A protein surface that mixes hydrocarbon with charged and polar groups poses a chemical problem: a binder has to cover the greasy parts closely without stripping water from polar groups that then find no partner. The site considered here, on a peptidase A2 domain-containing protein from Cyanophyceae, was of this kind, with prolines, leucines and isoleucines lying among arginines, glutamine and serine.

The target sequence was: MTITRFPYKRIRGIDQPIIPIGLEMNDLWLPLEVYIDTGAEYTVIESRIAESVGFNYRQGKRIYLKVGNGSLITVYLNRLNLQLGKIRLLCRVGFSDQLNVNYNILGKVDIFEKFKVCFAQAERMITFEKIKESS

The starting design was a 66-residue helical minibinder: MDFDDEEEFFELLKYMEILKNIKIEDEEFKEKVKKLIKEISDKLELDYEDVAKLVKAYIELKKSNQ

A model of the two together, with the target as the first chain:
Amino acid sequence: MTITRFPYKRIRGIDQPIIPIGLEMNDLWLPLEVYIDTGAEYTVIESRIAESVGFNYRQGKRIYLKVGNGSLITVYLNRLNLQLGKIRLLCRVGFSDQLNVNYNILGKVDIFEKFKVCFAQAERMITFEKIKESS
Amino acid sequence: MDFDDEEEFFELLKYMEILKNIKIEDEEFKEKVKKLIKEISDKLELDYEDVAKLVKAYIELKKSNQ
Repeated sequence: MTITRFPYKRIRGIDQPIIPIGLEMNDLWLPLEVYIDTGAEYTVIESRIAESVGFNYRQGKRIYLKVGNGSLITVYLNRLNLQLGKIRLLCRVGFSDQLNVNYNILGKVDIFEKFKVCFAQAERMITFEKIKESS
Repeated sequence: MDFDDEEEFFELLKYMEILKNIKIEDEEFKEKVKKLIKEISDKLELDYEDVAKLVKAYIELKKSNQ
């Protein structure tokens, strides 16, 4: 059983659920910060990050996601290795040049579906416990 | 380049914040970047060339945000 803990990141006096991950693109593991968003269907990363390492993210499946204001953004899904603490996962990662927030988003598909996630805001800790499949 | 745990990612991200604050127009930019690569490599016990590749990717990202 693997349990990974992350502290909240304090921004302007408020603890935010922002954690580091690793994302492998073109044989380079790139450290990134992501906002843990339980309302997000997919993990979505700003496309300029892919461009910075020359990764052709447009080769992925094009989908359209509805964002908080009801508008649609274009997202390209790519299967990439993602590292969460000591755990490495092959997961669908979306890239978009229309992501208009100051942070990348960690979402449900291939991530929250595989973990028990505990948000202990009062203790300033977030815990990911990998869920074992039946054997 | 492999990372052993989340603590290394935290430390790398702290260094990437330092990199963000180095102005590309700074006449000492290249020297400051070289020193940063060496510091990261030494402190985190990572291969210098692998760290250099990572730092170069962040410089490209920094330029694309201008």

All structures and binding effects described here were inferred by computation, and none was observed in an experiment. The model could not place the starting design on the target with confidence. That design served as the first current lead, the sequence on which mutations were made and against which they were judged.

The first design, L13->V/N65->H, was about as likely to bind as the start, by the model. In helix 1 of the binder, the smaller V13 lay against target P20, while H65 in helix 3 formed a hydrogen bond to target E46. Both pairings were chemically reasonable, but they brought no clear predicted advantage, and neither mutation was kept.

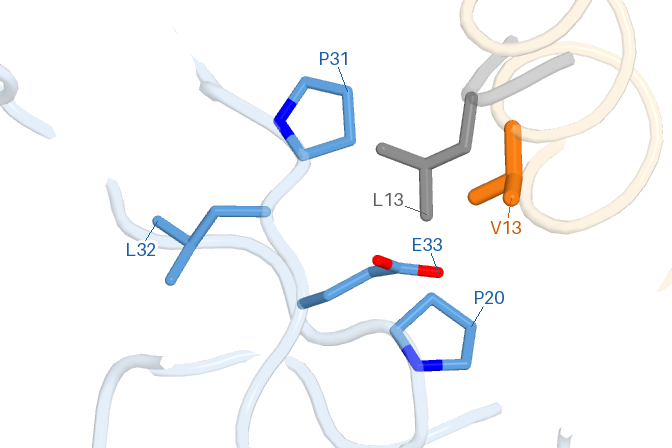
Binder L13->V with target P20, P31, L32 and E33, showing the old side chain in gray, the new one in orange and target residues in blue. The close-ups each come from a single predicted structure, whose polar contacts are dashed; the description keeps to bonds found in a majority of the models.

M1->E/L12->I/Y58->N was expected to be a weaker binder than the start. It put an acid at the binder's N-terminus, a beta-branched residue in helix 1 and a small amide in place of an aromatic ring in helix 3. These last two changes can cost helix stability or nonpolar surface, but without a reliable pose no contact could explain the result.

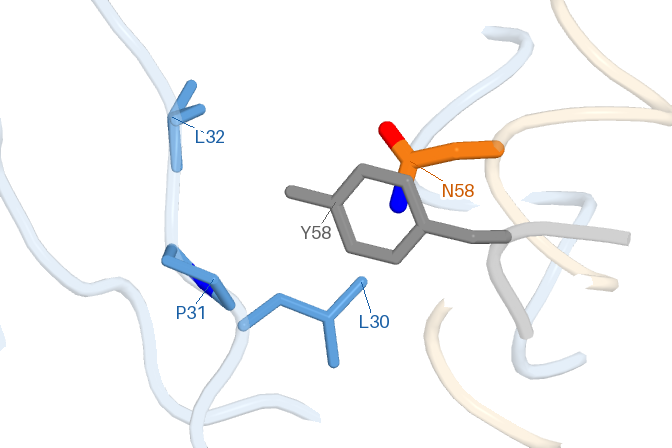
Binder Y58->N with target L30, P31 and L32.

With F3->L/K53->L, binding became less likely, by the model. The binder's N-terminal loop lost an aromatic ring, and helix 3 exchanged a positive charge for hydrocarbon. Its position on the target remained uncertain, so the cause was unresolved.

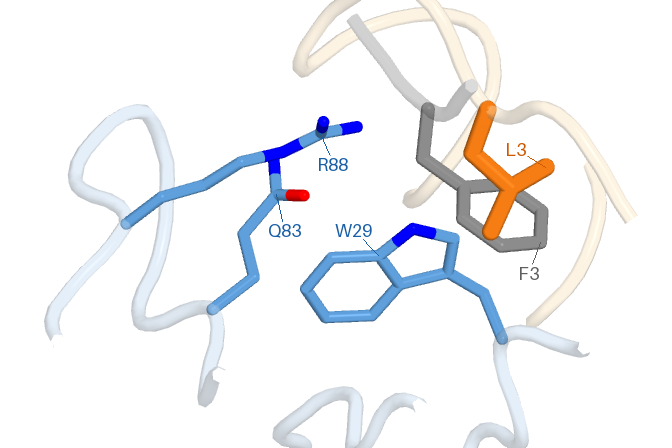
Binder F3->L beside target W29, Q83 and R88.

M1->R/L12->R was expected to bind more weakly than the start. Hydrophobic side chains in the binder's terminal loop and helix 1 became long, positively charged ones. Arginine is costly to bury without a partner, although there was no dependable complex in which to check that explanation.

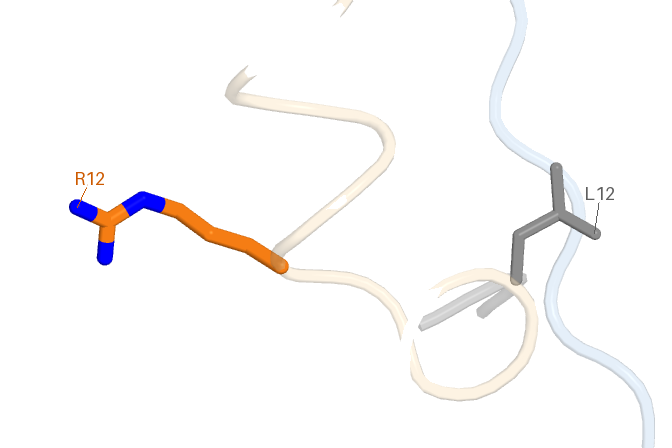
Binder L12->R, with the old binder laid onto the new pose and no target residue close enough to be drawn.

The model judged D2->M/E60->D/S64->D less likely to bind. The binder lost an acid from its terminal loop and gained two aspartates in helix 3. Aspartate is a poor helix former, which may have mattered, but again no settled pose offered evidence. The start remained the current lead.

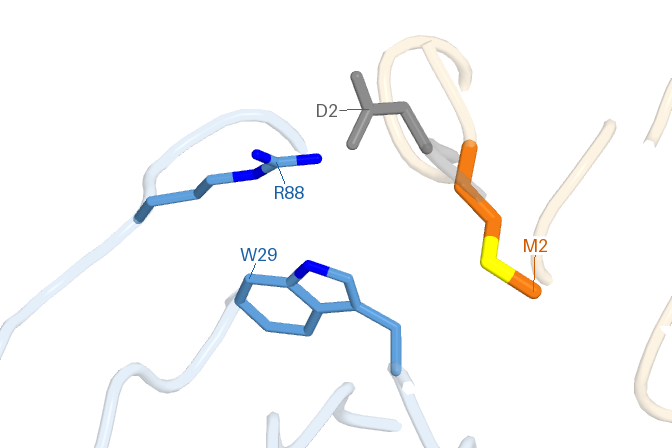
Binder D2->M near target W29 and R88.

D2->G/E60->K was expected to be a stronger binder than the start. Where there had been no trustworthy placement, binder G2 now grazed target W29 and R88, and K60 in helix 3 rested against target S52. Glycine gives a loop more backbone freedom, and the two mutations together made an acidic binder less negative. Either effect could have helped, since the modest new contacts explained little. Both mutations were carried forward in the current lead.

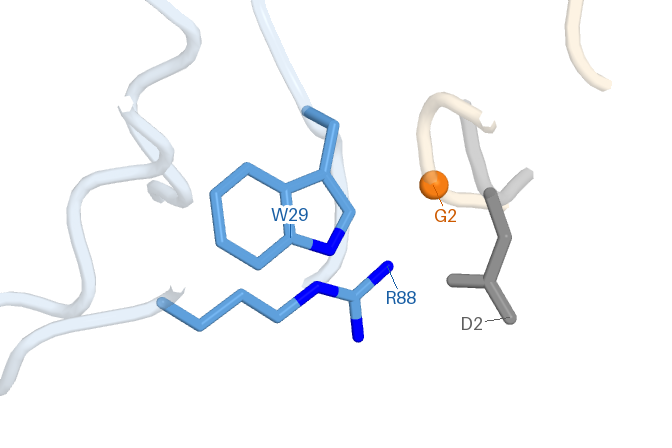
Binder D2->G near target W29 and R88.

K53->L/A57->E made binding far less likely, by the model. In helix 3 of the current lead, K53 just reached target L28, and A57 sat against target S52. The variant could no longer be placed reliably. A glutamate may have been too large for the space that alanine's methyl group occupied, although the loss of the lysine could also have contributed.

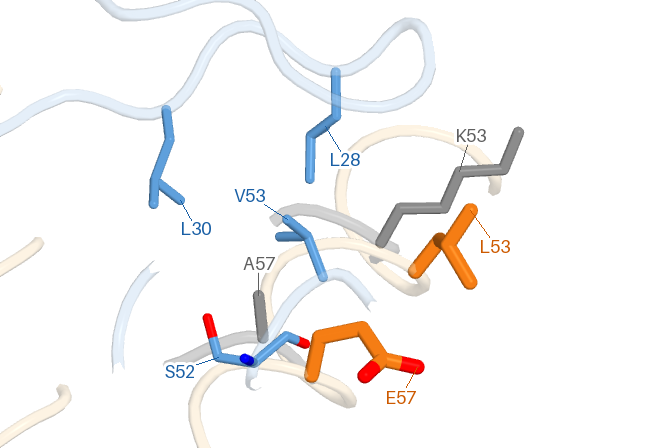
Binder K53->L/A57->E laid onto the earlier design's pose, with target L28, L30, S52 and V53.

A much weaker binder was expected from D50->E/L54->F, also in helix 3. Binder D50 had only skimmed target L28, whereas L54 had nestled against target L30 and P31. After the mutations, no convincing pose remained. Phenylalanine preserves hydrophobicity, but its broad, rigid ring may not have fitted a surface that accommodated leucine.

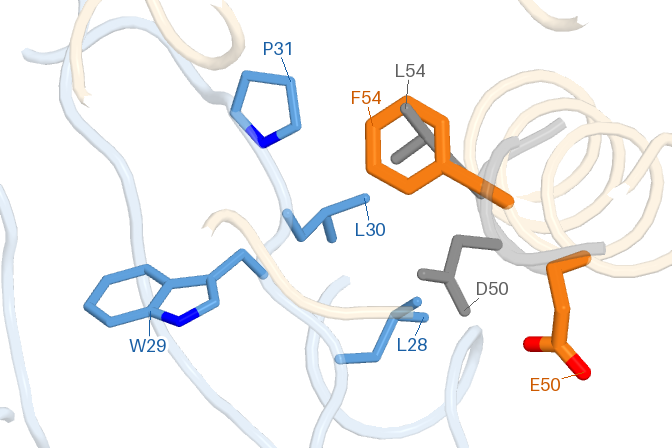
Binder D50->E/L54->F with target L28, W29, L30 and P31.

L13->I/L54->F was far less likely to bind than the current lead, by the model. Binder L13 had covered target P20, P31 and E33, adjoining the patch beneath binder L54, and the variant had no well-defined placement. The recurrence of L54->F strengthened the suspicion against that ring. It was never tested alone, however, and moving a branch closer to the backbone at position 13 could have carried its own cost.

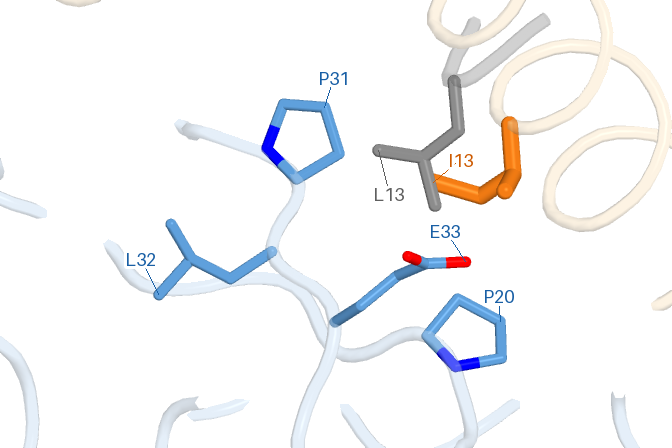
Binder L13->I with target P20, P31, L32 and E33.

M1->H/F9->I/L61->R was expected to be a much stronger binder. The backbone hydrogen bond from binder position 1 moved from target W29 to R88. In helix 1, F9 had spread over target P20, I21, G22, Q83 and G85, while the smaller I9 met P20, I21 and P31. In helix 3, R61 retained the leucine's contact with target I49 but not that with R48.

Unchanged residues shifted too. Binder F3 gained packing against target Q83 and a backbone hydrogen bond to R88, binder E6 reached target T4, and binder Y58 left target L30. One reading is that removing the ring at position 9 let the terminal loop settle more closely, but no single mutation could be credited. All three passed into the current lead.

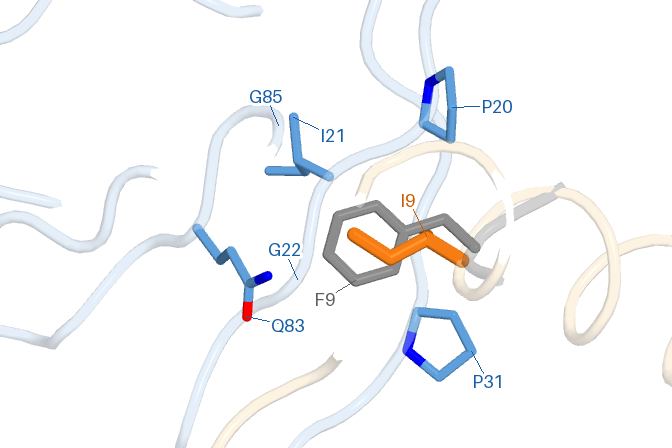
Binder F9->I among target P20, I21, G22, P31, Q83 and G85.

By the model, H1->M/F3->Y/I9->Y was far less likely to bind. In the current lead, F3 lay among target G22, W29, L30, P31 and Q83, with its backbone hydrogen-bonded to Q83 and R88. Binder H1 also held target R88, and I9 covered the patch around target P20. None of this could be confidently recovered in the variant. Two tyrosines may have brought too much bulk and polarity to neighboring, largely nonpolar surfaces.

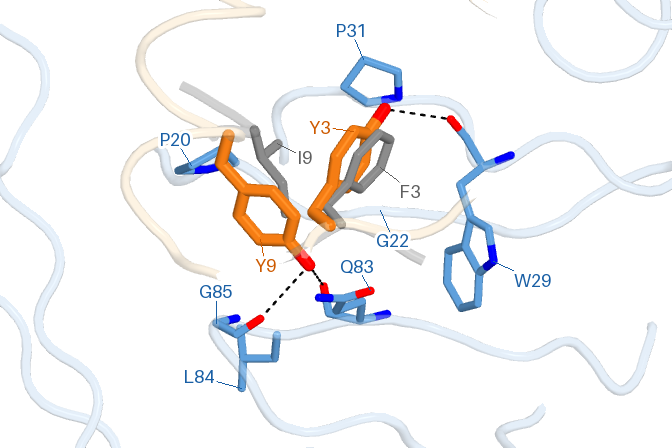
Binder F3->Y/I9->Y with target P20, G22, W29, P31, Q83, L84 and G85.

The design I9->M/R61->L was more likely to bind than the current lead, by the model. Binder M9 kept the isoleucine's contacts with target P20, I21 and P31 and extended to Q83 and G85. Its flexible, unbranched chain plausibly offered reach without the width of a ring. The restored L61 lay against target R48 as well as I49, and removed a positive charge from beside that arginine. Binder Y58 regained target L30, while the packing of binder E6 against target G85 and of binder K53 against target L28 fell away. The two mutations shared the credit, and both were retained in the current lead.

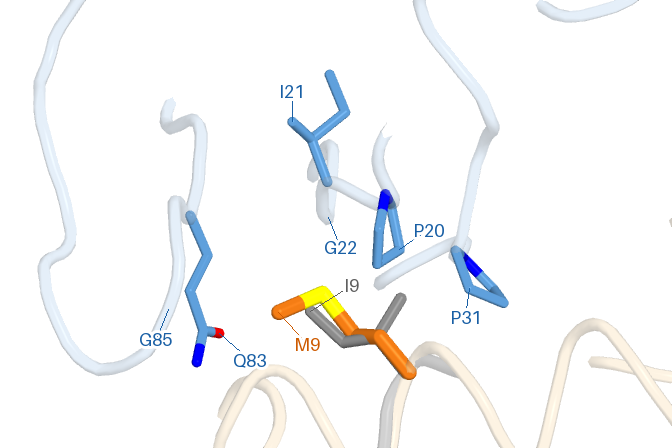
Binder I9->M among target P20, I21, G22, P31, Q83 and G85.

F3->Y/E6->D was expected to be a far weaker binder. Binder Y3 made a new hydrogen bond to the backbone of target W29, but gave up the phenylalanine's packing against target G22, L30 and Q83 and its backbone bond to R88. In helix 1, the shorter D6 kept target F6 and lost T4. Binder M9 slipped from target G85, though L61 gained target S52. Satisfying the hydroxyl may have drawn the ring out of its seat, an example of how a new hydrogen bond can accompany a poorer overall fit.

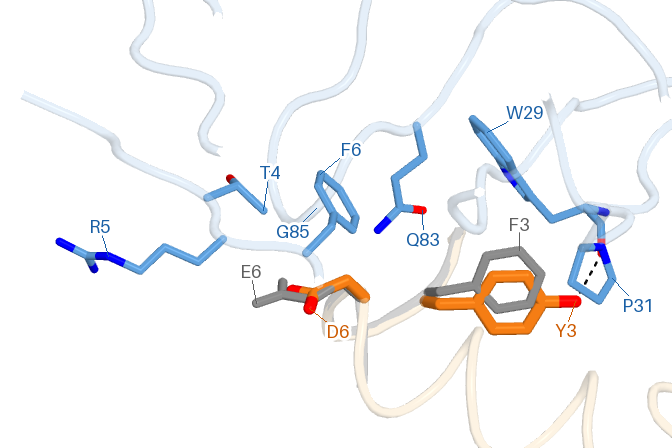
Binder F3->Y/E6->D with target T4, R5, F6, W29, P31, Q83 and G85.

With F3->Y/E6->Y/F10->I, the model found binding much less likely. Binder Y3 again bonded to the backbone of target W29 and lost packing against G22, L30 and Q83, although this time its backbone bond to R88 survived. Binder Y6 exchanged target T4 for P7 and P20 while keeping F6, I10 met target P20 as the phenylalanine had, and M9 again left target G85. The shared features pointed to disturbed packing around the tyrosine at position 3, though accompanying mutations prevented a firm assignment.

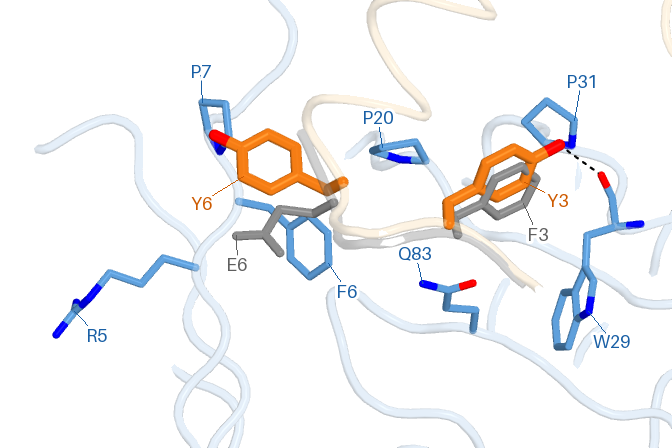
Binder F3->Y/E6->Y with target R5, F6, P7, P20, W29, P31 and Q83.

L12->I/K53->E/L54->D was expected to bind far more weakly. Binder L12 had leaned on target P31, K53 had brushed target L28, and L54 had covered target L30 and P31. The variant lacked a dependable pose. The aspartate was the most obvious suspect, because a carboxylate pressed against leucine and proline side chains loses water and receives no hydrogen bonds in return.

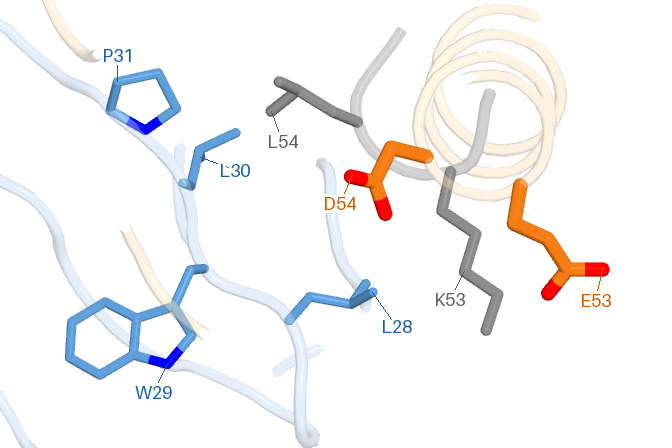
Binder K53->E/L54->D with target L28, W29, L30 and P31.

For M9->F/A57->K, binding was far less likely, by the model. Binder M9 had stretched from target P20 to G85, and A57 had made only glancing contact with target L28, L30, S52 and V53. With both enlarged, the model could not settle on a placement. Light contact need not mean spare room: the alanine may have suited its position because it let helix 3 approach closely.

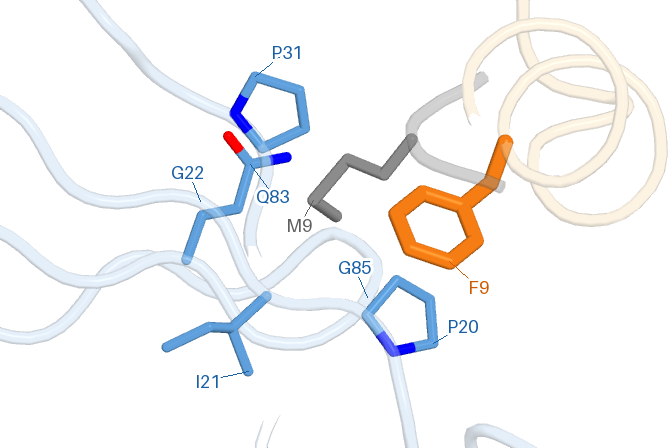
Binder M9->F laid onto the earlier design's pose, with target P20, I21, G22, P31, Q83 and G85.

A57->N/N65->Q was expected to be a weaker binder than the current lead. The larger N57 pressed against target V53, and its binder neighbor Y58 lost contact with target L30. Near the end of helix 3, Q65 still touched target R48 but no longer made the asparagine's hydrogen bond. Crowding at position 57 or a misplaced amide at position 65 could have accounted for the result.

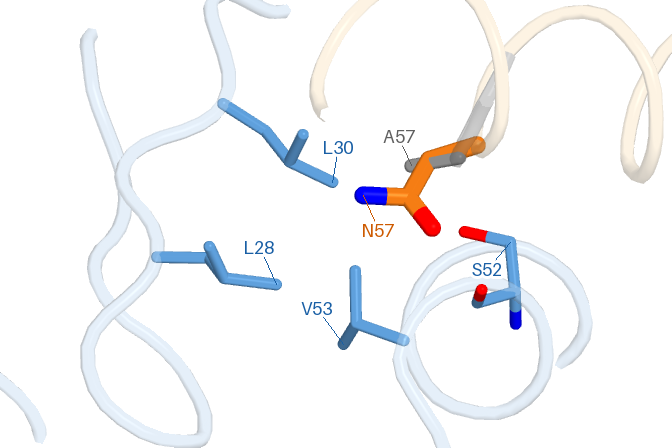
Binder A57->N with target L28, L30, S52 and V53.

The model rated M9->F/L12->F less likely to bind. Binder F9 covered much the same patch as methionine, trading target G22 in for G85, and F12 kept the leucine's contact with target P31. Binder D50 and K53 gained packing against target L28, and L61 against target S52. Meanwhile binder F3, though unmutated, lost its packing against target G22, L30 and Q83. This suggested that rings at binder positions 3 and 9 competed for the same surface, and that gains elsewhere did not compensate.

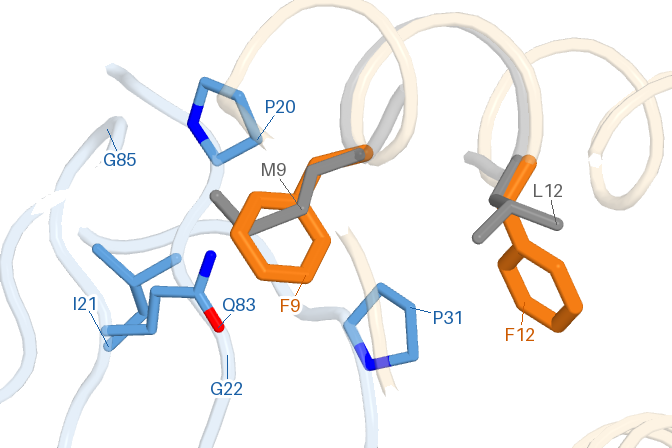
Binder M9->F/L12->F with target P20, I21, G22, P31, Q83 and G85.

The best design overall was therefore the one produced by I9->M/R61->L. It differed from the start by M1->H/D2->G/F9->M/E60->K, had a confidently predicted interface and was expected to be a far stronger binder.

Its sequence was: HGFDDEEEMFELLKYMEILKNIKIEDEEFKEKVKKLIKEISDKLELDYEDVAKLVKAYIKLKKSNQ

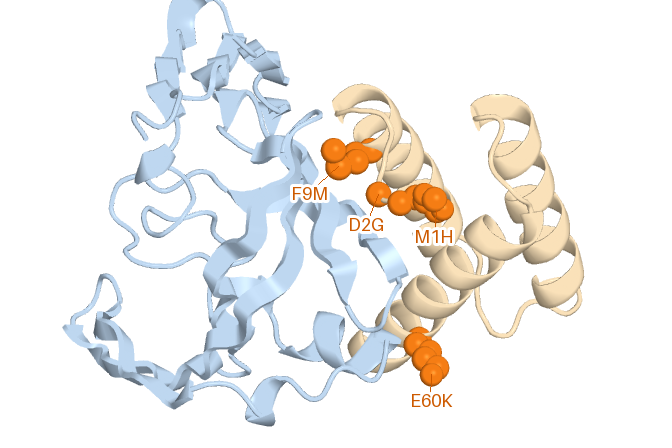
The whole final complex, with the target in pale blue, the binder in pale orange and the side chains that differ from the start as orange spheres.

The predictions favored a closely fitted hydrophobic cover over the target's strands around P20, L30 and P31. In the binder's terminal loop, that meant phenylalanine at position 3, with backbone hydrogen bonds from the loop to target Q83 and R88. In helix 1, it meant a flexible, nonaromatic hydrophobe such as methionine at position 9, supported by F10, L12 and L13. In helix 3, L54 and Y58 completed the cover, with the tyrosine also bonding to the backbone of target P31. Farther along, the preferred arrangement had a small alanine at binder position 57, K60 against target S52, L61 against target R48 and I49, and the short polar residues S64 and N65 hydrogen-bonded to target R48.

The predictions disfavored designs with tyrosine at binder position 3, a ring at 9, a ring or an acid at 54, or a larger polar or charged residue at 57. Because mutations always came in groups, each of these preferences remained an inference. Together they favored preserving the fit of binder F3 and the close approach of helix 3 over adding bulk or an extra hydrogen bond.